Researcher: What is the target?

Modeller: It is a DUF1659 domain-containing protein from Lactobacillus, possibly just one domain of it. The site combines a helix, a stretch of strand and nearby loops, and the binder is a nanobody. All structures and changes in binding here are predictions, not measurements.

Researcher: These are the starting sequences, each numbered straight through, with no antibody numbering scheme.

Target: MKTNLVEQSVKFGFSGAKYKDNLKERTFKNLKLDADAQKVAQVGRALSTLQKDDGLQSAMLIQHHELELDANE

Nanobody: QVQLVQSGGGLVQAGGSLRLSCAASVRISSILVMGWYRQAPGKQRELVADIEDGGSTGYADSGKGRFTISRDNAKNTVYLQMNRLKPEDTAVYYCHALWASGNLLSAWGQGTQVTVSS

Here is the predicted structure of the unmutated complex.
Amino acid sequence: MKTNLVEQSVKFGFSGAKYKDNLKERTFKNLKLDADAQKVAQVGRALSTLQKDDGLQSAMLIQHHELELDANE
Amino acid sequence: QVQLVQSGGGLVQAGGSLRLSCAASVRISSILVMGWYRQAPGKQRELVADIEDGGSTGYADSGKGRFTISRDNAKNTVYLQMNRLKPEDTAVYYCHALWASGNLLSAWGQGTQVTVSS
């Protein structure tokens, strides 16, 4: 059965003492489908450096695949 | 050589409103995040608000409920509506954009002074 990636998003966890429980989660939707995990991590790190005391604690890549039902009949 | 052109800002009395604009002067194939940061005298630059191209927004606590970020994707422009301004909002406001054109690229606007008098 073939699958097609049709959507991806990322949930970043940014660390910082100013946040409740030292963590601020943010979801970025509609990532380009050719963005791989290394590029996604680079974006998260870039965003974290824009405020001196922030760090990047986590990044979760969330992918939606459409199943190709007719191909396996 | 990508430039972010800021407009808006200036002097306003406490309780007043201002709207900041920031537009890319060159077409960008993809803008991942645009946002506003501010730096007051003697303080570190801090995030005010940002918005990613899927529409998700983030706000710092200092302006939450008073500031609204929005964008026009067709024009690569982000806006910051600032209401109920306080003297503590006095700072230089900078626009920032993060985008991809092969590589991950970053740019800052020139900065604009916002001064809130009592």

How do they meet?

Modeller: The binder's CDR3 lies against the target's helix, from Q42 to L50, and its framework reaches the target's L50, Q51 and K52. CDR1 touches the target's F28 and L47, while CDR2 meets the strand around R26 and F28.

Researcher: Take L to P at position 98, in CDR3. The leucine rests on the target's A46 and L47.

Modeller: The design is predicted to bind worse, with no reliable pose. Proline is shorter and restricts the backbone, so it may fail to cover this hydrophobic patch.

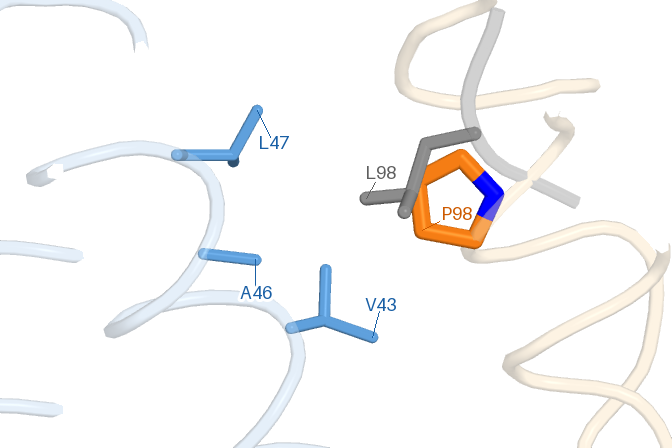
L to P at position 98 near the target's V43, A46 and L47, with the old side chain gray, the new one orange and target residues blue. Only one of the repeated predictions is pictured each time, with dashes for its possible hydrogen bonds; only those that persist from model to model count as bonds in the text.

Researcher: What about L to V at position 98, against the same patch?

Modeller: Predicted binding is again worse, and the pose uncertain. Valine is hydrophobic but may lack leucine's reach.

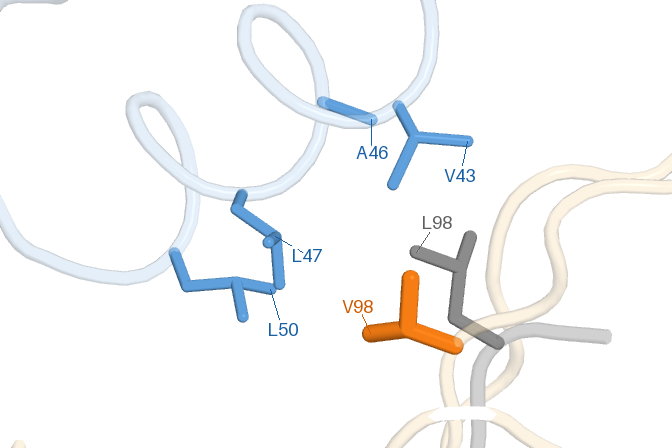
L to V at position 98, beside the target's V43, A46, L47 and L50.

Researcher: And L to W at position 98, with S to Y at position 30? That CDR1 serine only grazes the target's K32.

Modeller: The pair is predicted to bind worse, without a dependable pose. Tryptophan may crowd the helix, though the tyrosine could also be responsible. The working design remains the starting one.

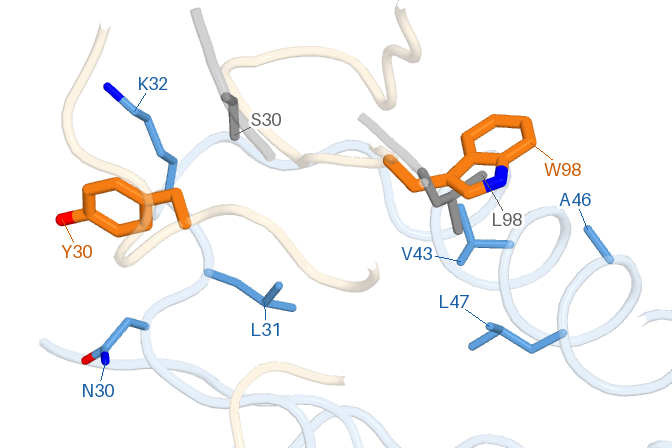
L to W at position 98 and S to Y at position 30, with the target's K32, A46 and L47.

Researcher: How does L to G at position 105 fare? This CDR3 leucine has no lasting contact with the target.

Modeller: It is predicted to bind better and becomes the working design. Glycine makes no steady contact either, but the binder's R45 gains a hydrogen bond to the backbone of the target's L50. The effect looks indirect, perhaps through a freer CDR3.

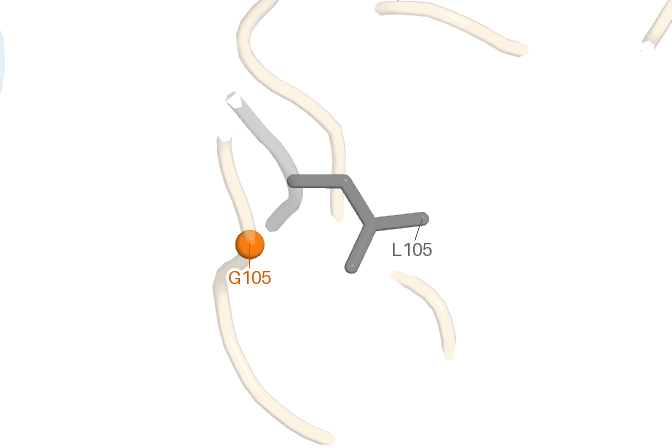
L to G at position 105, with no target residue close enough to draw.

Researcher: Consider L to V at position 32, in CDR1, with G to D at position 58, in CDR2. The leucine brushes the target's K32 and V43, and the glycine brushes its R26.

Modeller: Together they are predicted to bind better, and both are kept. The binder's V32 packs against the target's F28 and V43, while D58 forms salt bridges with the target's K24 and R26. The binder's S56 also gains hydrogen bonds to the strand. Closer packing and complementary charge are both plausible causes, and this design cannot separate them.

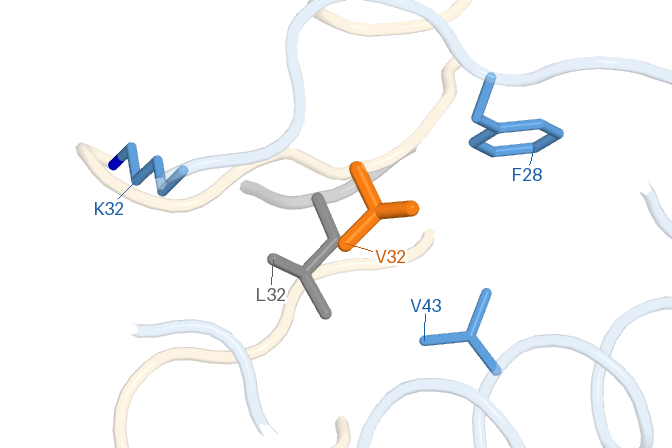
L to V at position 32, with the target's F28, K32 and V43.

Researcher: What about L to Y at position 104? This CDR3 leucine lies on the target's Q42 and V43.

Modeller: The prediction is better binding, so tyrosine joins the working design. It keeps those contacts and reaches the target's K39, whose long side chain can lie along a ring. The binder's A100 gains a backbone hydrogen bond to that lysine, and S101 meets the target's K32. Some framework contacts with the target's L50 and Q51 go, but broader CDR3 contact probably outweighs them.

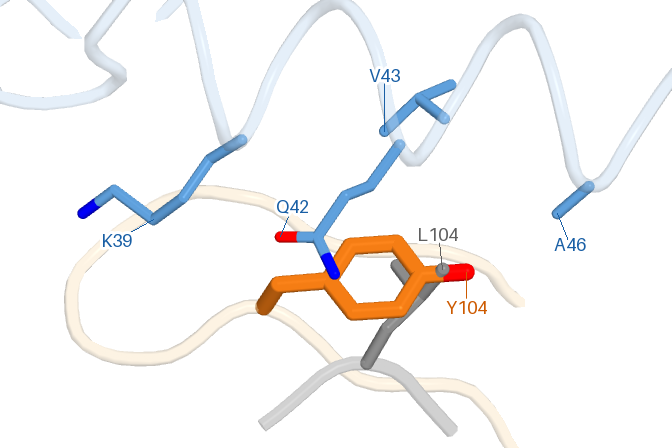
L to Y at position 104, with the target's K39, Q42, V43 and A46.

Researcher: Take G to W at position 102. The glycine's backbone hydrogen-bonds to the target's D34 and K39.

Modeller: That design is predicted to bind far worse. Tryptophan loses those bonds and hardly reaches the target's K39, while the binder's A100 and S101 lose contacts too. The loop probably needs glycine's small size or flexibility to sit so close.

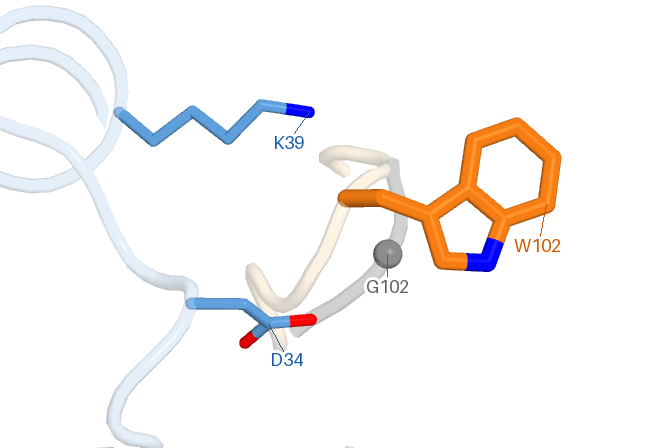
G to W at position 102, near the target's D34 and K39.

Researcher: And Y to K at position 104, where the ring covers the target's K39, Q42 and V43?

Modeller: Far worse binding is predicted, and no trustworthy pose emerges. Lysine gives up the ring's broad surface and may be repelled by the target's K39.

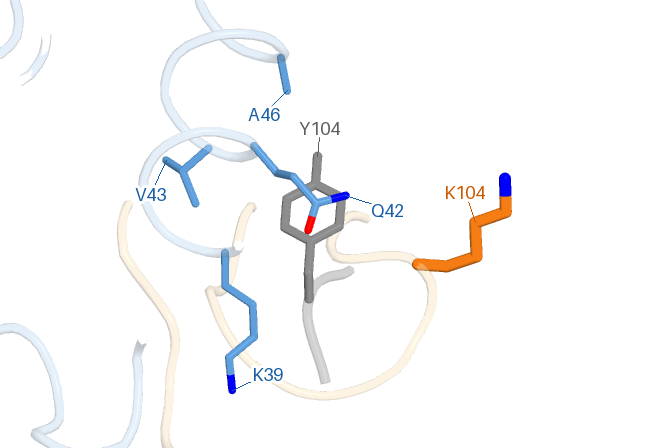
Y to K at position 104, laid onto the earlier design's pose beside the target's K39, Q42 and V43.

Researcher: What does E to N at position 52 do? This CDR2 glutamate touches the target's F28 and hydrogen-bonds to the backbone of its K29.

Modeller: It is predicted to bind far worse. Asparagine still touches the target's F28, but the hydrogen bond goes, as do CDR3 contacts with the target's K32 and K39. The shorter side chain may release an anchor that nothing replaces.

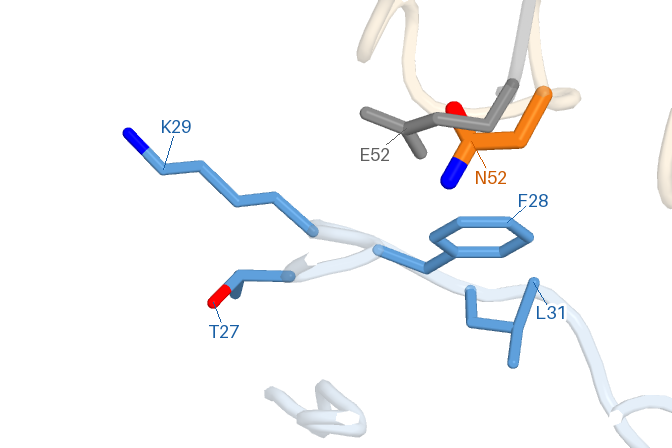
E to N at position 52, with the target's F28 and K29.

Researcher: How about H to I at position 96? The histidine, at the base of CDR3, sits against the target's L50.

Modeller: Predicted binding gets worse. Isoleucine keeps that contact, although the binder's A100 loses its hydrogen bond to the target's K39. The loop may shift, but the local contacts offer no clear explanation.

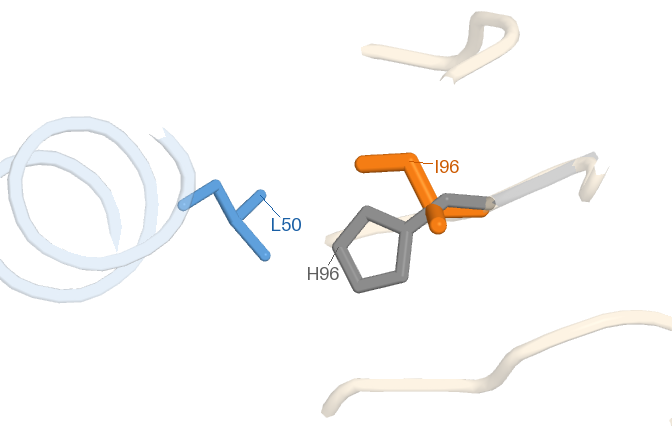
H to I at position 96, beside the target's L50.

Researcher: Consider S to R at position 101. The serine touches the target's K32 and hydrogen-bonds to its D34.

Modeller: This one is predicted to bind far worse. Arginine finds no stable partner, and the binder's A100 and G102 lose backbone hydrogen bonds. Despite the nearby aspartate, a long, positive side chain probably fits poorly near the target's K32 and K39.

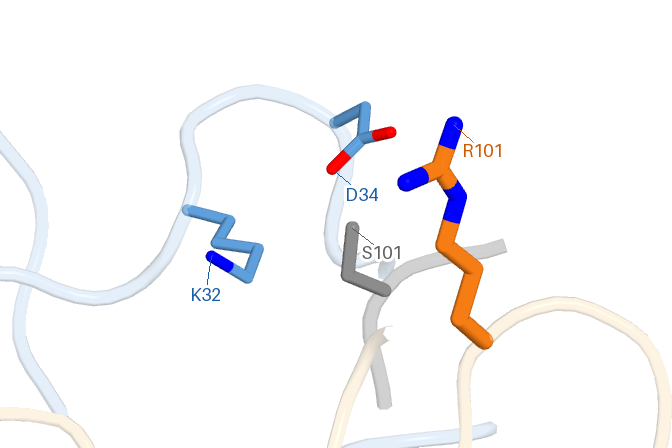
S to R at position 101, near the target's K32 and D34.

Researcher: What about E to P at position 52, replacing the glutamate that meets the target's F28 and K29?

Modeller: It is predicted to bind better and is carried forward. Proline packs against the target's F28. Like asparagine, it loses the bond to the target's K29, but now the binder's G54 supplies one, backbone to backbone. The binder's S56 also bonds to the target's R26, though D58 loses its salt bridge there. Proline may hold CDR2 in a shape that suits the strand.

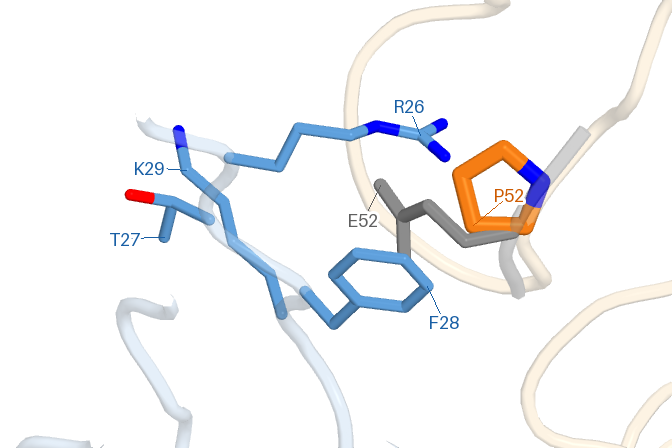
E to P at position 52, with the target's R26, T27, F28 and K29.

Researcher: And S to D at position 29, in CDR1, where the serine skims the target's K32?

Modeller: Predicted binding is essentially unchanged, so serine stays. Aspartate also only skims the lysine, and an exposed charge without a close partner probably adds little.

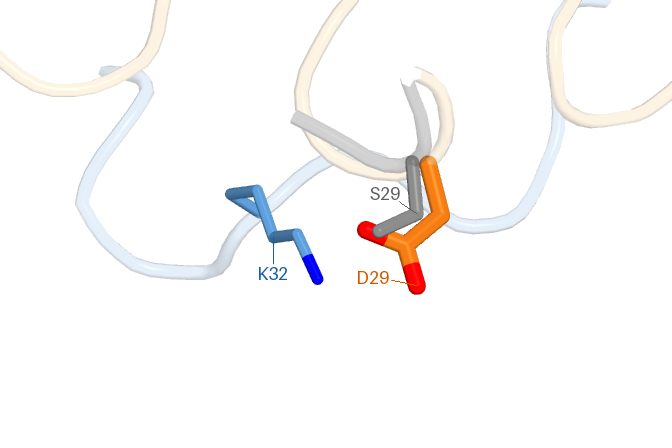
S to D at position 29, near the target's K32.

Researcher: Take G to I at position 54, with D to N at position 58. The glycine bonds to the backbone of the target's K29, and the aspartate pairs with its K24 and rests on R26.

Modeller: The design is predicted to bind far worse, in a different pose. Isoleucine now lies among the target's L31, A35, K39, V40 and V43 and makes a backbone bond to its K32, while asparagine touches its F28. Added bulk, the lost salt bridge or both could displace CDR2.

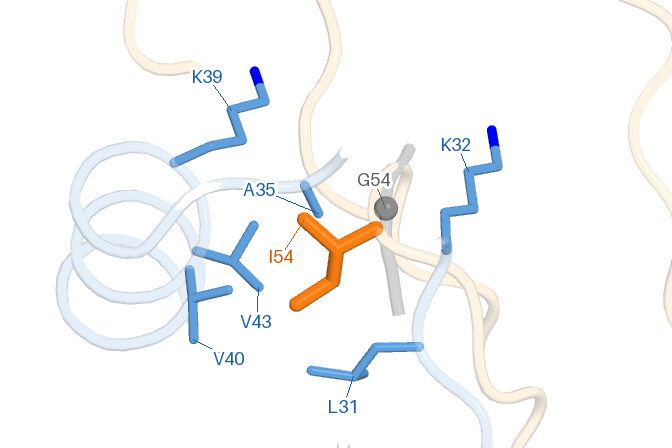
G to I at position 54, with the old binder laid onto the new pose near the target's L31, K32, V40 and V43.

Researcher: What about A to L at position 100? The alanine touches the target's K39 and bonds to it through its backbone.

Modeller: Binding is predicted to be worse. Leucine reaches the target's A35, K39, V40 and V43, but the backbone bond goes, and the binder's S101 loses the target's K32 and D34. The extra bulk seems to disturb the loop's polar contacts.

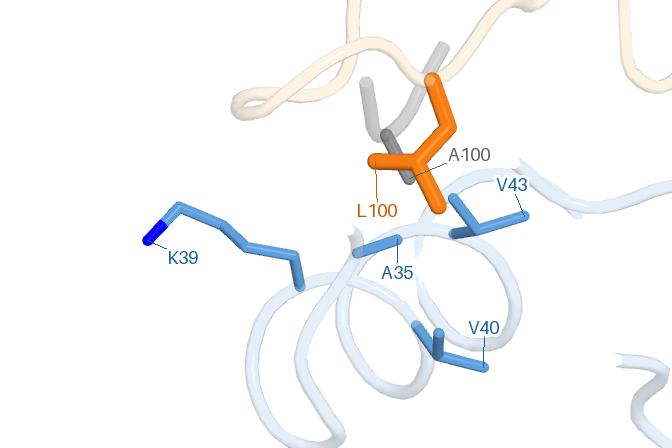
A to L at position 100, with the target's A35, K39, V40 and V43.

Researcher: Consider V to S at position 33, with G to S at position 54. The CDR1 valine packs against the target's F28 and L47, and the glycine bonds to its K29.

Modeller: The prediction for the pair is far worse binding. The binder's S54 keeps the backbone bond and adds a hydrogen bond to the target's N30, but S33 scarcely touches the valine's partners, and CDR3 loses contacts. Lost hydrophobic packing is a likely cause, though neither substitution is tested alone.

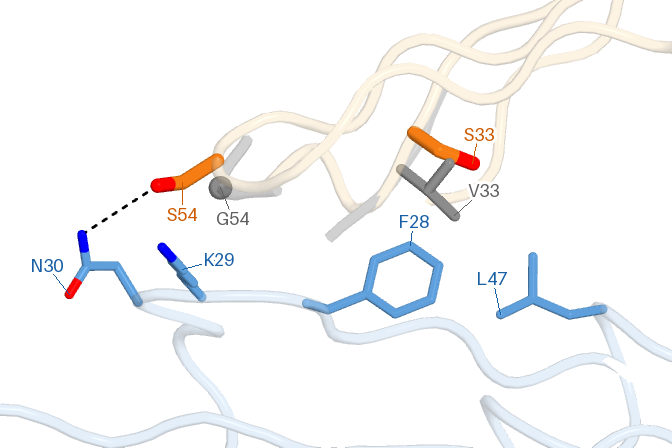
V to S at position 33 and G to S at position 54, with the target's F28, K29, N30 and L47.

Researcher: And S to V at position 56, with N to E at position 103? The serine's backbone bonds to the target's R26, and the asparagine grazes its K39.

Modeller: Predicted binding stays about the same, and neither is kept. Valine preserves the backbone bond, and glutamate still only grazes the lysine, so these side chains probably contribute little.

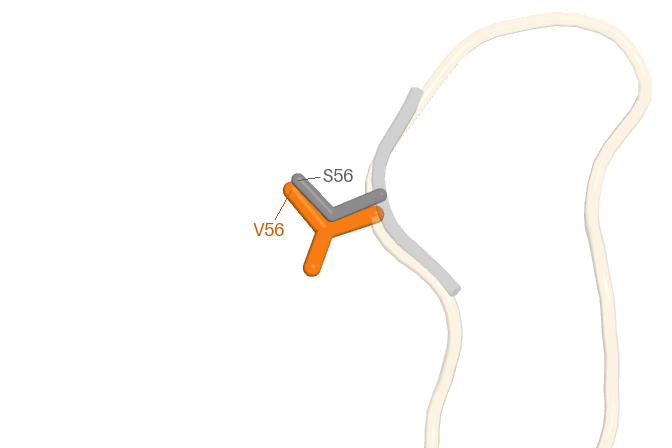
S to V at position 56, with no target residue near enough to draw.

Researcher: Which design comes out best?

Modeller: The one with L to V at position 32, E to P at position 52, G to D at position 58, L to Y at position 104 and L to G at position 105. It is predicted to bind far better than the start, with a confidently modelled interface.

Its sequence is: QVQLVQSGGGLVQAGGSLRLSCAASVRISSIVVMGWYRQAPGKQRELVADIPDGGSTDYADSGKGRFTISRDNAKNTVYLQMNRLKPEDTAVYYCHALWASGNYGSAWGQGTQVTVSS

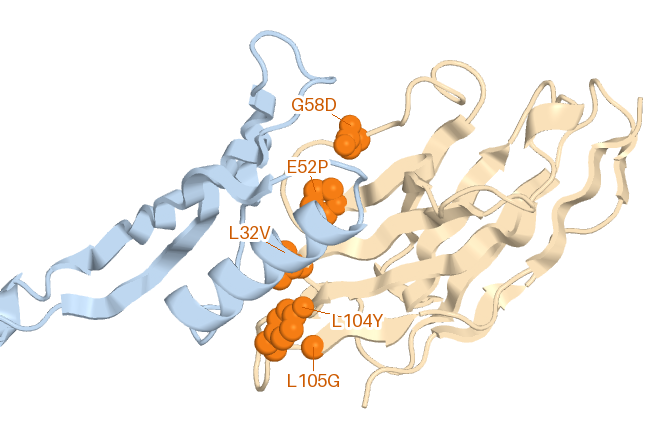
The final complex, with the target pale blue, the binder pale orange and the side chains that differ from the start as orange spheres.

Researcher: So what does this target want from a binder?

Modeller: The predictions favor hydrophobic cover for the target's F28 and helix, from the binder's V32, V33 and L98, with an aromatic ring at 104. The binder's Y37 and W108 extend that cover to the target's L50. Along the strand, they favor proline at binder position 52, backbone bonds from G54 and S56, and acidic residues at 50 and 58 facing the target's R26 and K24. The evidence for 32, 33, 54 and 58 comes from paired substitutions.

In CDR3, they favor histidine at 96, glycine at 105, and small residues at 100 to 102 that can hydrogen-bond to the target's D34 and K39. They argue against bulk in that short stretch, positive charge at 101 or 104, asparagine at 52, and shortening the leucine at 98.